Editing an antibody Fv against the KH-like domain of Der

An arginine on a β-strand stood out in the target site, where loops from both antibody chains met around it. Arginine offers a partner a positive tip, a long aliphatic stem to lie against and, like other residues, a backbone that can form hydrogen bonds. This one belonged to the KH-like domain of the GTPase Der from Brucella suis biovar 1.

Target sequence: RRISTGRLNRWLEGVIAHQPPPAVSGRRLKVKYMTQVKTRPPGFVVSCSRPDAMPQSYVRYLINGLRETFDMPGVPIRLSLRTSD

Starting Fv: VH: QITLKESGPTLVKPTQTLTLTCTFSGFSLSTKGTEVSWIRQPPGKALEWLASIRGSDKKLNNPSLKSRLTVTKDTSKNQVVLTMTNMDPVDTATYYCARLRNIDEPFFVTDIWGQGTLVTVSS VL: DIQMTQSPSSLSTSVGDRVTITCRASQDILDLLAWYQQKPGKAPKLLIYAADKLQSGVASRFSGSGSGTDFTFTISSLQPEDVATYFCQQYLNTPLTFGQGTKLEIK

Here is the predicted structure of the unmutated complex.
């Protein structure tokens, strides 16, 4: 099952407002948007300002939120990062 | 039919600036989801992405080239221009321009390549 | 930067044989991988995108598989016109990066 980009990004906006990414080396990490690129297993790409600085704990936070919100318990979810355009 | 053609000098001396023009037909950069890239291939070596430009003026450059690159466009003439400063013999390569097709936002795949132009940099 | 490593670097085989080429990414790129064919003196031609999707107009003997970091390109029955160098390329993130290539020859 594919989650629409609109639903993903409305969810993402709320998640970031509740728990923004931490500052790393004195600079803020900005998460721009998310899209789903595959379904078996579900695979997502997050566009952000500094992919190489994103903490693994925040990546897990996003994955757990996806699993909970979109009812995917026990589903292996892959999340990859890219530099925002 | 979509075509792209690279034009410009084929021989450049070290330290000179290279200017290449990509002239294309069968598509327009003003069309949403369209991107043109410059890619080079040194003789016998791997392809190297240089730069991309979209109709929105969004530009992406390979950071390994340390701001030597400028890419510009003239949408009305269906042209994209690459400028590369301080040429060196290691920059000898075949230079391609290519159209990229949007698969899913924001991902583009290179689907149509120009025939390429060999640029030799020699002292 | 995402490194793409191909294996083998060269391959010599017979017409009609099955050909397998592998590509490994230095990080998870999901299925954001393309395969290109480059004949001597010619520009690359897109064969496969999204790891396993055949580009329009490409012969069905070409196929791709894999996800994540490990990808495979297959020619089911080698034809004489398939003499070329084959490249993988990731398009998850910039800089866009290519494998070193696999040169395929016929015995």
């Amino acid at each position: 099952r594919r989650i629409s980009t609109g639903r993903l990004n409305r969810w993402l906006e709320g998640v970031i407002a509740h728990q923004p990414p931490p500052a790393v080396s004195g600079r803020r990490l900005k998460v721009k948007y998310m899209t789903q690129v595959k379904t078996r297993p579900p695979g997502f790409v997050v566009s952000c300002s500094r992919p190489d600085a994103m903490p693994q704990s925040y990546v897990r936070y996003l994955i757990n939120g996806l699993r909970e919100t979109f009812d995917m318990p026990g589903v292996p979810i892959r999340l990859s990062l890219r530099t925002s355009d | 039919q979509i075509t792209l053609k690279e034009s410009g000098p084929t021989l450049v001396k070290p330290t000179q600036t290279l200017t290449l023009t990509c002239t294309f037909s069968g598509f327009s950069l003003s069309t949403k989801g369209t991107e043109v890239s410059w890619i080079r291939q040194p003789p016998g070596k791997a392809l190297e992405w240089l730069a991309s430009i979209r109709g929105s003026d969004k530009k992406l450059n390979n950071p390994s080239l340390k701001s030597r690159l400028t890419v510009t466009k003239d949408t009305s003439k269906n042209q994209v221009v690459l400028t590369m400063t301080n040429m060196d013999p290691v920059d000898t390569a075949t230079y391609y321009c290519a159209r990229l097709r949007n698969i899913d936002e924001p991902f583009f795949v290179t689907d149509i390549w120009g025939q390429g132009t060999l640029v030799t940099v020699s002292s | 930067d995402i490194q793409m490593t191909q294996s083998p670097s060269s391959l010599s085989t017979s017409v009609g044989d099955r050909v397998t080429i592998t590509c490994r990414a230095s990080q998870d790129i999901l299925d954001l991988l393309a395969w290109y064919q480059q004949k001597p003196g010619k520009a690359p031609k897109l064969l496969i995108y999204a790891a396993d999707k055949l580009q329009s107009g490409v012969a069905s003997r070409f196929s791709g598989s894999g996800s994540g970091t490990d990808f495979t390109f297959t020619i089911s029955s080698l034809q004489p016109e398939d003499v070329a160098t084959y490249f993988c390329q990731q398009y998850l993130n910039t800089p866009l990066t290519f494998g070193q290539g696999t040169k395929l020859e016929i015995k």

All structures and binding effects here were computed, not measured, and may be mistaken. Numbering runs sequentially along each chain and follows no antibody scheme. Binder residues are marked heavy or light, and unmarked residues belong to the target.

In the starting model, heavy Pro106 and Phe107 of CDR-H3 lay against that arginine, target Arg82, while light Leu92 and Asn93 reached it from CDR-L3. Nearby, light Leu30 of CDR-L1 rested on the target's strands. Each design was made from, and compared with, the best so far, called the incumbent.

Design 1. Heavy Lys58→Asn + heavy Asp104→Glu + heavy Pro106→Asp scored below the starting Fv. Heavy Lys58 in CDR-H2 had hydrogen-bonded to the backbone of target Asp85, heavy Asp104 had grazed Arg2, and heavy Pro106 had rested against Tyr33 and Arg82. The edited Fv could not be placed reliably, and no single edit could be blamed.

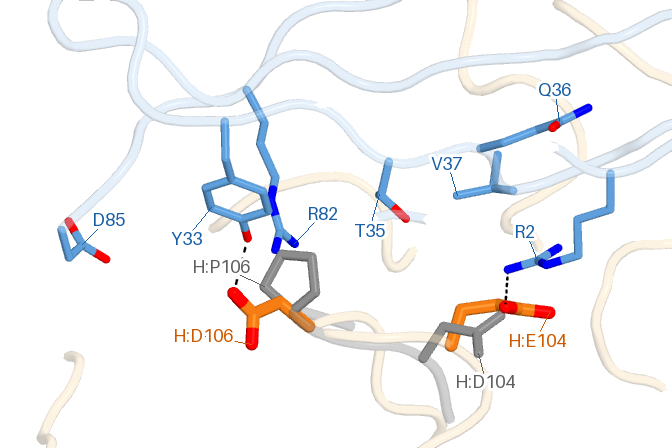
Heavy Pro106→Asp and Asp104→Glu are shown near target Arg2, Tyr33, Arg82 and Asp85, with old side chains gray, new ones orange and target residues blue. In every panel, a dashed line is a polar contact in that particular model; the text counts only contacts that most of the models share.

Design 2. With heavy Asp104→Tyr alone, predicted affinity decreased sharply. This CDR-H3 aspartate had only brushed target Arg2, and the variant had no dependable pose, so the contacts did not explain so large a loss. The loop may have needed the negative charge or lacked room for a ring.

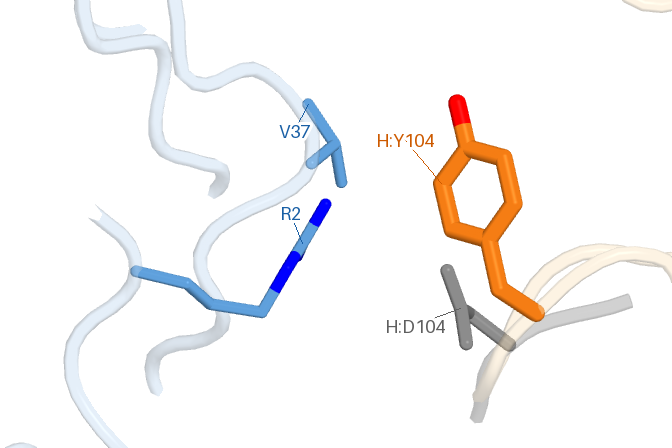
Heavy Asp104→Tyr is shown with target Arg2 and Val37.

Design 3. Light Asp31→Glu + light Asn93→Ser weakened the modelled interaction. Light Asp31 had lain against target Lys38, while light Asn93 had touched Arg82 and hydrogen-bonded to the Thr83 backbone. The new contacts were uncertain. Both edits kept the general chemistry but altered its reach, suggesting that length mattered at one position or both.

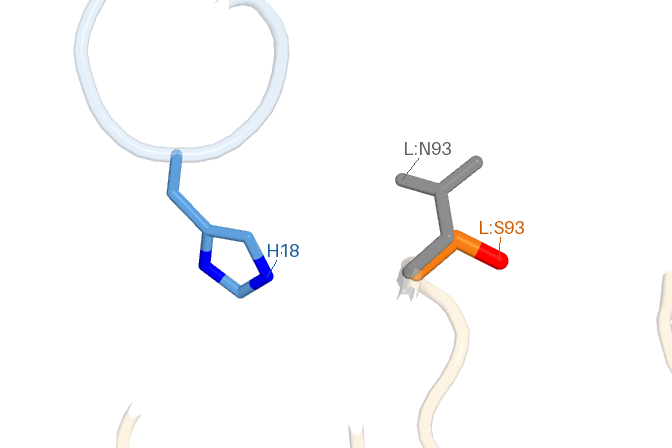
Light Asn93→Ser appears near target His18, with the old binder laid onto the new pose.

Design 4. Light Asp28→Tyr was inferior by the score. This CDR-L1 residue had made a backbone hydrogen bond with target Ser80, which tyrosine could in principle keep. No trustworthy pose emerged, but losing an acid near target Arg78 was one plausible cause.

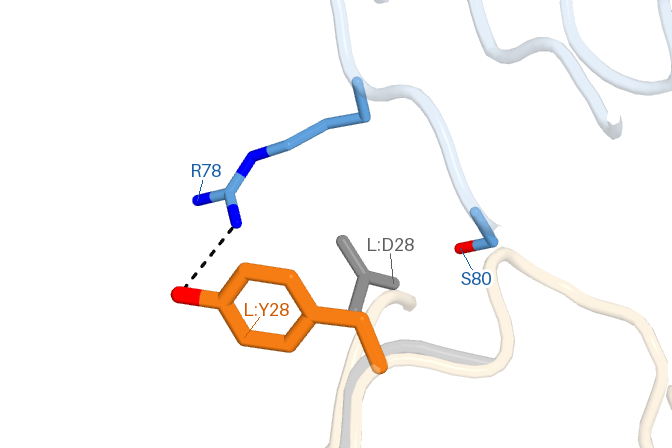
Light Asp28→Tyr is drawn beside target Arg78 and Ser80.

Design 5. The Fv carrying heavy Pro106→Asp + light Leu92→Thr was predicted to bind far more weakly. The proline had covered target Tyr33 and Arg82. The leucine had lain on Val45 and Ser80, with a backbone hydrogen bond to Arg82. Making both side chains polar probably removed useful nonpolar packing, although the new complex was too uncertain to show it.

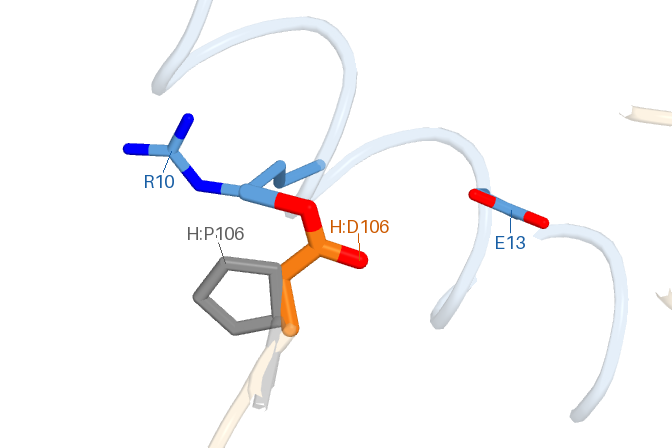
Heavy Pro106→Asp appears near target Arg10 and Glu13, with the old binder overlaid on the new pose.

Design 6. Light Leu30→Trp + light Leu92→Tyr scored below the incumbent, still the starting Fv. Light Leu30 had fitted among target Val37, Lys38, Gly43, Arg78 and Ser80, and light Leu92 had shared Ser80 with it. The variant found no convincing position, perhaps because large rings crowded a surface that had accommodated leucines.

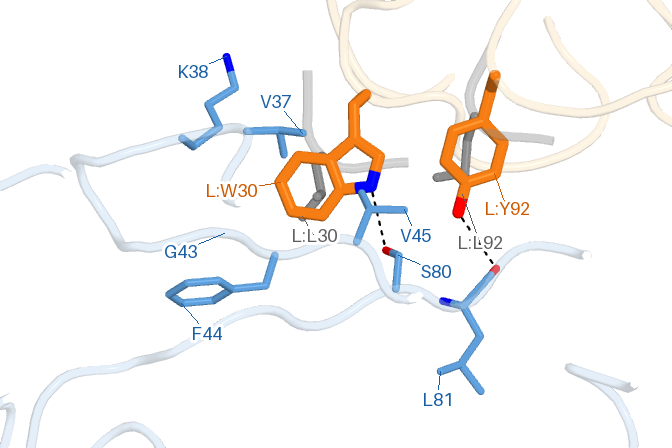
Light Leu30→Trp and Leu92→Tyr are shown with target Val37, Gly43, Val45 and Ser80.

Design 7. With heavy Glu105→Ser + light Leu30→Gln, predicted affinity increased, and this design became the incumbent. Light Gln30 kept contact with target Val37, Gly43 and Ser80 and added hydrogen bonds to Ser80 and the Phe44 backbone. Heavy Ser105, like the glutamate, only skimmed Tyr33 and Thr35. Elsewhere, heavy Phe107 gained contact with Thr35, and light Asp28 lost its backbone bond to Ser80. The glutamine's amide offered the likelier explanation, but neither edit was tested alone.

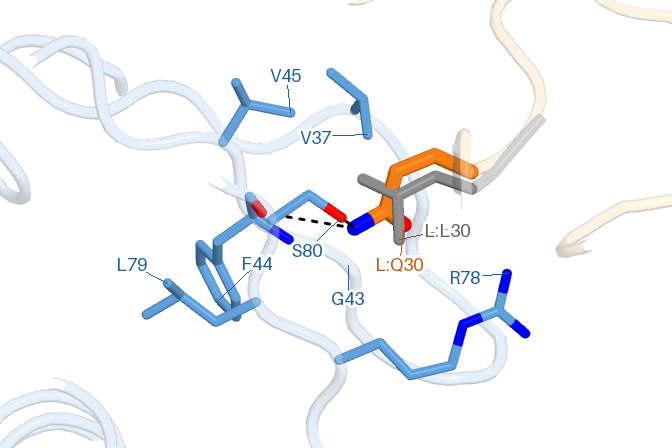
Light Leu30→Gln is drawn among target Val37, Gly43, Phe44 and Ser80.

Design 8. Heavy Asp104→Tyr + light Leu96→Tyr made the modelled interaction much weaker. Neither original residue had steady contact with the target in the incumbent, and the new arrangement was unresolved. The heavy edit had been very costly alone in design 2 and could have accounted for this result too.

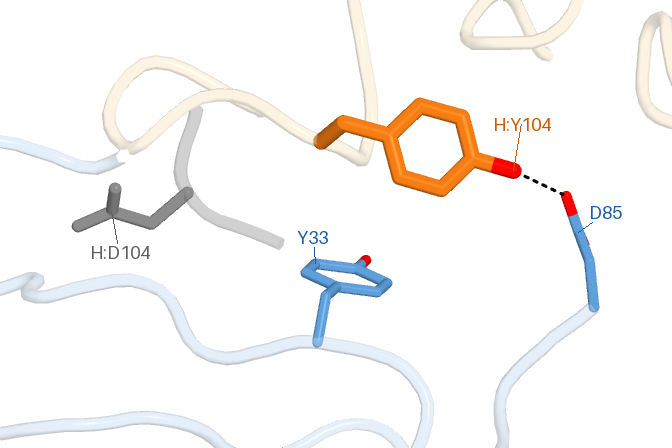
Heavy Asp104→Tyr appears near target Tyr33 and Asp85, with the old binder superimposed on the new pose.

Design 9. Heavy Phe107→Gln + light Asn93→Leu scored far below the incumbent. The phenylalanine had spread across target Thr35, Val37, Val45 and Arg82, a partly nonpolar patch that glutamine might suit poorly. Leucine, in turn, had no amide to offer the Thr83 backbone. Either loss could have mattered, and no reliable pose distinguished them.

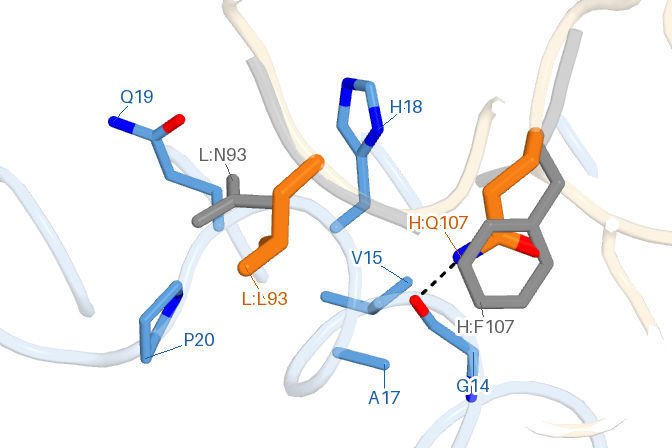
Heavy Phe107→Gln and light Asn93→Leu appear near target Val15, His18 and Pro20, with the old binder laid onto the new pose.

Design 10. Heavy Ser105→Asp + heavy Phe107→Ile + light Leu96→Tyr was slightly superior by the score, and all three edits were carried forward. Heavy Asp105 still only skimmed target Tyr33 and Thr35. Heavy Ile107 kept contact with Arg82 but gave up Thr35, Val37 and Val45, while light Tyr96 in CDR-L3 just reached Arg82. Heavy Pro106 slipped off Arg82, light Gln30 left Val37, and heavy Arg54 brought its positive charge close to Arg82. These mostly unfavorable-looking changes did not explain the small gain.

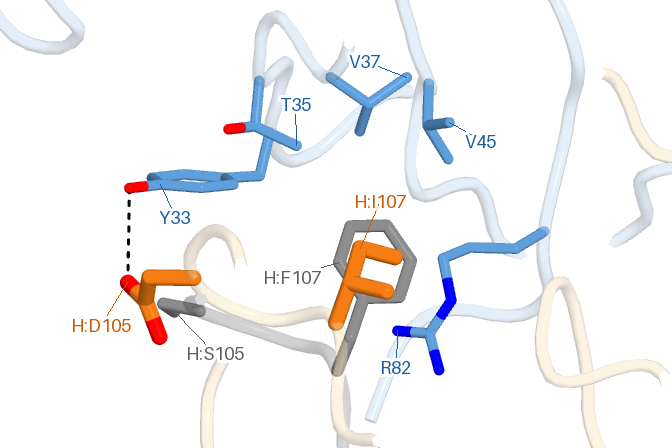
Heavy Phe107→Ile and Ser105→Asp are shown with target Tyr33, Thr35, Val37, Val45 and Arg82.

Design 11. On the new incumbent, heavy Asp104→Tyr greatly decreased predicted affinity. Here the aspartate had formed a salt bridge with target Arg2, which a neutral tyrosine could not replace, and the variant had no settled pose. Because the same edit had also been costly without that bridge, size or loop shape probably contributed.

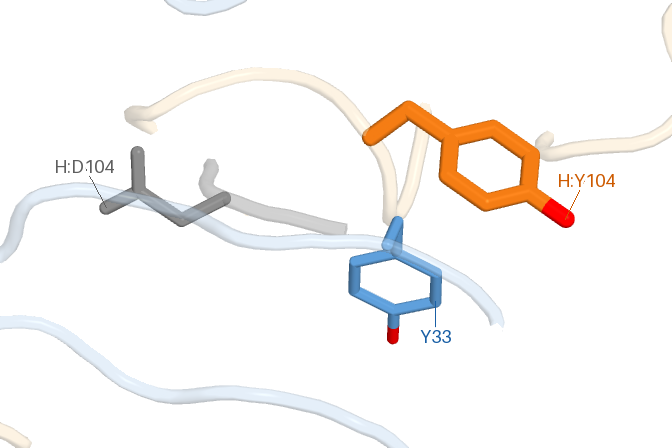
Heavy Asp104→Tyr appears near target Tyr33, with the old binder overlaid on the new pose.

Design 12. Light Leu92→Asn gave an Fv predicted to bind much more weakly. Asparagine is close to leucine in size and could in principle keep the backbone bond with target Arg82. Although the new contacts were uncertain, this single edit therefore pointed to the value of nonpolar packing on Val45 and Ser80.

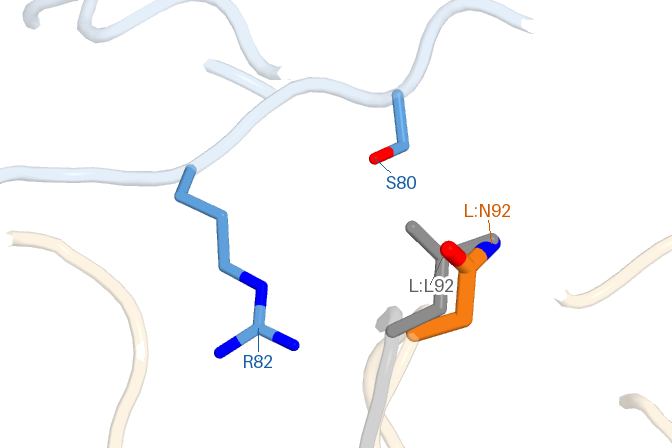
Light Leu92→Asn appears beside target Ser80 and Arg82, with the old binder superimposed on the new pose.

Design 13. Heavy Asp104→Tyr + light Gln30→Ile was far inferior by the score. The edits removed the acid that paired with target Arg2 and the amide that bonded to Phe44 and Ser80, and no credible pose resulted. Since the tyrosine alone had caused a large drop, this design said little about the isoleucine.

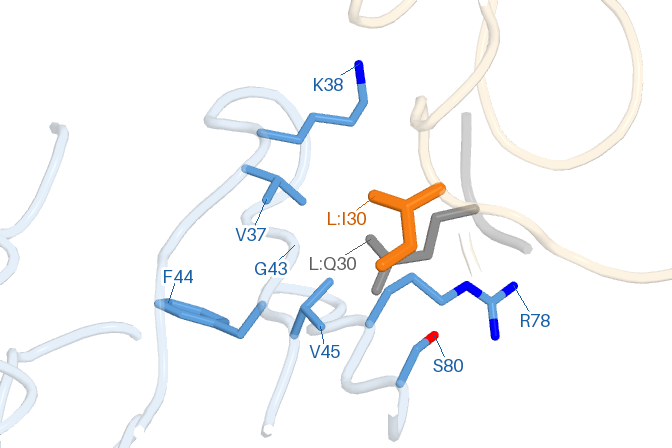
Light Gln30→Ile is drawn with target Val37, Phe44, Arg78 and Ser80.

Design 14. After light Gln30→Tyr + light Leu92→Arg, the modelled interaction became far weaker. The glutamine had bonded to target Phe44 and Ser80, and the leucine had covered Val45. The new placement was doubtful, but a bulky ring at the first site, or a positive charge close to target Arg82 at the second, may have been hard to accommodate.

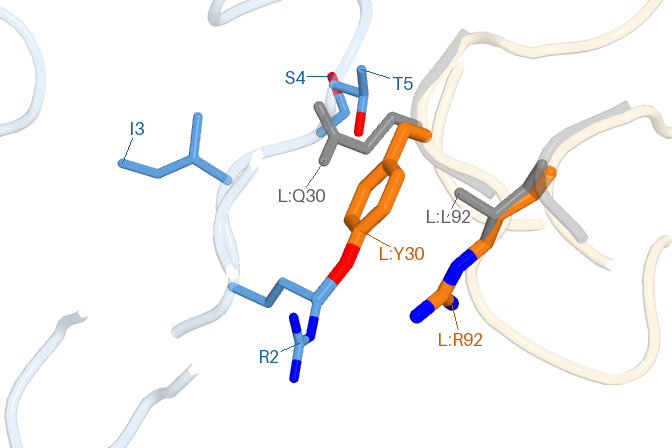
Light Gln30→Tyr and Leu92→Arg appear near target Arg2, Ile3, Ser4 and Thr5, with the old binder laid onto the new pose.

Design 15. Heavy Asp105→Thr scored about level with the incumbent and was not kept. Threonine grazed target Tyr33 and Thr35 just as aspartate had. Heavy Pro106 regained contact with Arg82, while light Asp28 lost a salt bridge to Arg78. This peripheral position apparently did not require a charge.

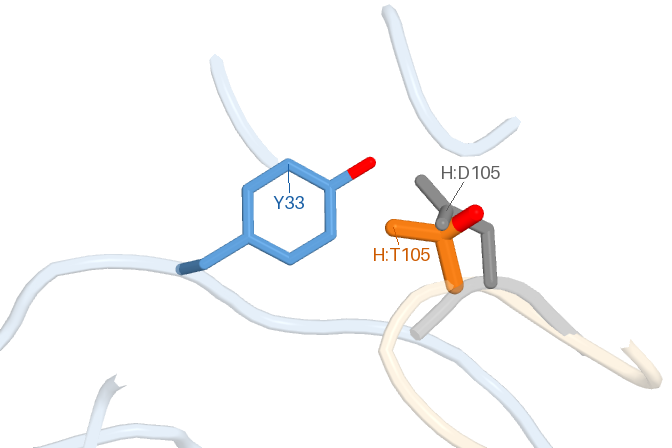
Heavy Asp105→Thr is shown beside target Tyr33.

Design 16. With heavy Asp104→Tyr + heavy Asp105→Ile + light Asn93→Tyr, predicted affinity decreased steeply. Heavy Asp104 had paired with target Arg2, heavy Asp105 had made only marginal contact, and light Asn93 had hydrogen-bonded to both the backbone and side chain of Thr83. The complex could not be modelled with confidence, and the known cost of the first edit obscured any effect of the others.

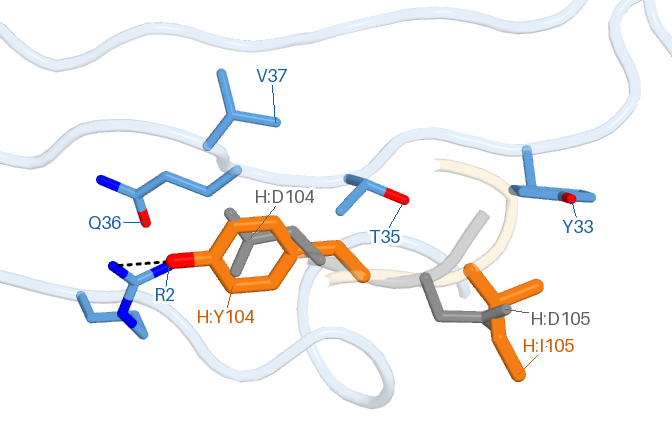
Heavy Asp104→Tyr and Asp105→Ile are drawn with target Arg2, Tyr33 and Thr35.

Design 17. Heavy Ile103→Val + light Asn93→Thr scored below the incumbent. Heavy position 103 made no steady target contact with either side chain. The Fv adopted a different pose, in which light Thr93 bonded to the backbone of target His18 and the asparagine's contacts with Arg82 and Thr83 were gone. The asparagine may thus have helped to hold the original orientation, although an indirect effect of the valine remained possible.

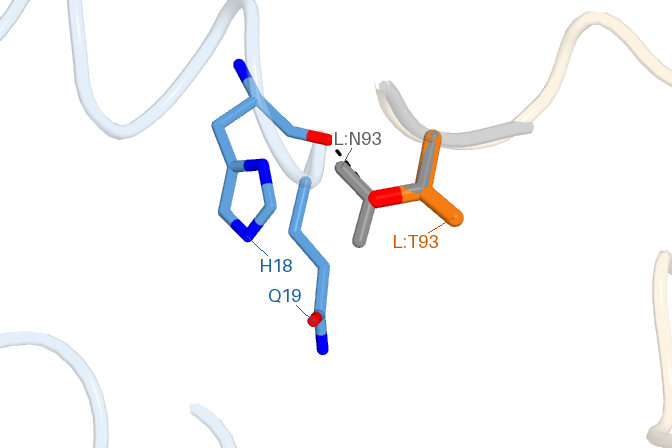
Light Asn93→Thr appears near target His18 and Gln19, with the old binder overlaid on the new pose.

Design 18. With light Gln30→Ile alone, the Fv was predicted to bind more tightly, and the edit was kept. Isoleucine gave up the glutamine's hydrogen bonds but nestled among target Val37, Lys38, Gly43, Phe44, Arg78 and Ser80. Light Leu32 gained contact with Val37, heavy Pro106 returned to Arg82, and light Asp28 recovered its backbone bond to Ser80. Broader packing apparently outweighed the losses, which included a salt bridge from light Asp31 to Lys38 and a hydrogen bond from light Ser67 to Arg78. In design 13, heavy Tyr104 had evidently masked this benefit.

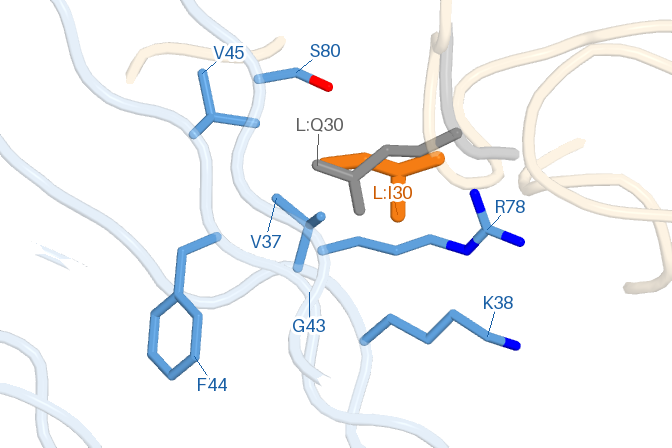
Light Gln30→Ile is shown among target Val37, Lys38, Gly43, Phe44, Arg78 and Ser80.

Design 18 was the best overall and scored far above the starting Fv, with a predicted interface of moderate confidence. Its net edits were heavy Glu105→Asp + heavy Phe107→Ile + light Leu30→Ile + light Leu96→Tyr.

Final Fv: VH: QITLKESGPTLVKPTQTLTLTCTFSGFSLSTKGTEVSWIRQPPGKALEWLASIRGSDKKLNNPSLKSRLTVTKDTSKNQVVLTMTNMDPVDTATYYCARLRNIDDPIFVTDIWGQGTLVTVSS VL: DIQMTQSPSSLSTSVGDRVTITCRASQDIIDLLAWYQQKPGKAPKLLIYAADKLQSGVASRFSGSGSGTDFTFTISSLQPEDVATYFCQQYLNTPYTFGQGTKLEIK

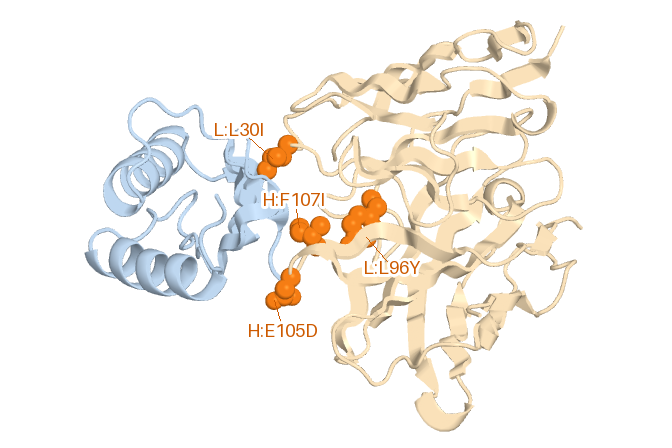
The whole final complex is shown with the target pale blue, the binder pale orange and the side chains that differ from the start as orange spheres.

The predictions favored aliphatic side chains on the target's strands: isoleucine at light 30, near Val37 and Gly43, and leucine at light 92, over Val45. Glutamine was workable at light 30 but scored below isoleucine. Heavy Pro106 and Ile107 lay against target Arg82, although the latter's contribution was never isolated. Around this packing, the favored design kept aspartates at heavy 104 and light 28, facing Arg2 and Arg78, asparagine at light 93 bonded to Thr83, and lysine at heavy 58 bonded to the Asp85 backbone. Heavy Asp105 ended up hydrogen-bonded to Tyr33, though threonine had earlier served about as well.

The clearest things to avoid, by the predictions, were tyrosine at heavy 104 or light 28 and a polar replacement for light Leu92. Aromatic rings at light 30, aspartate at heavy 106, glutamine at heavy 107 and replacements for light Asn93 were also disfavored, but were only ever tested alongside other edits.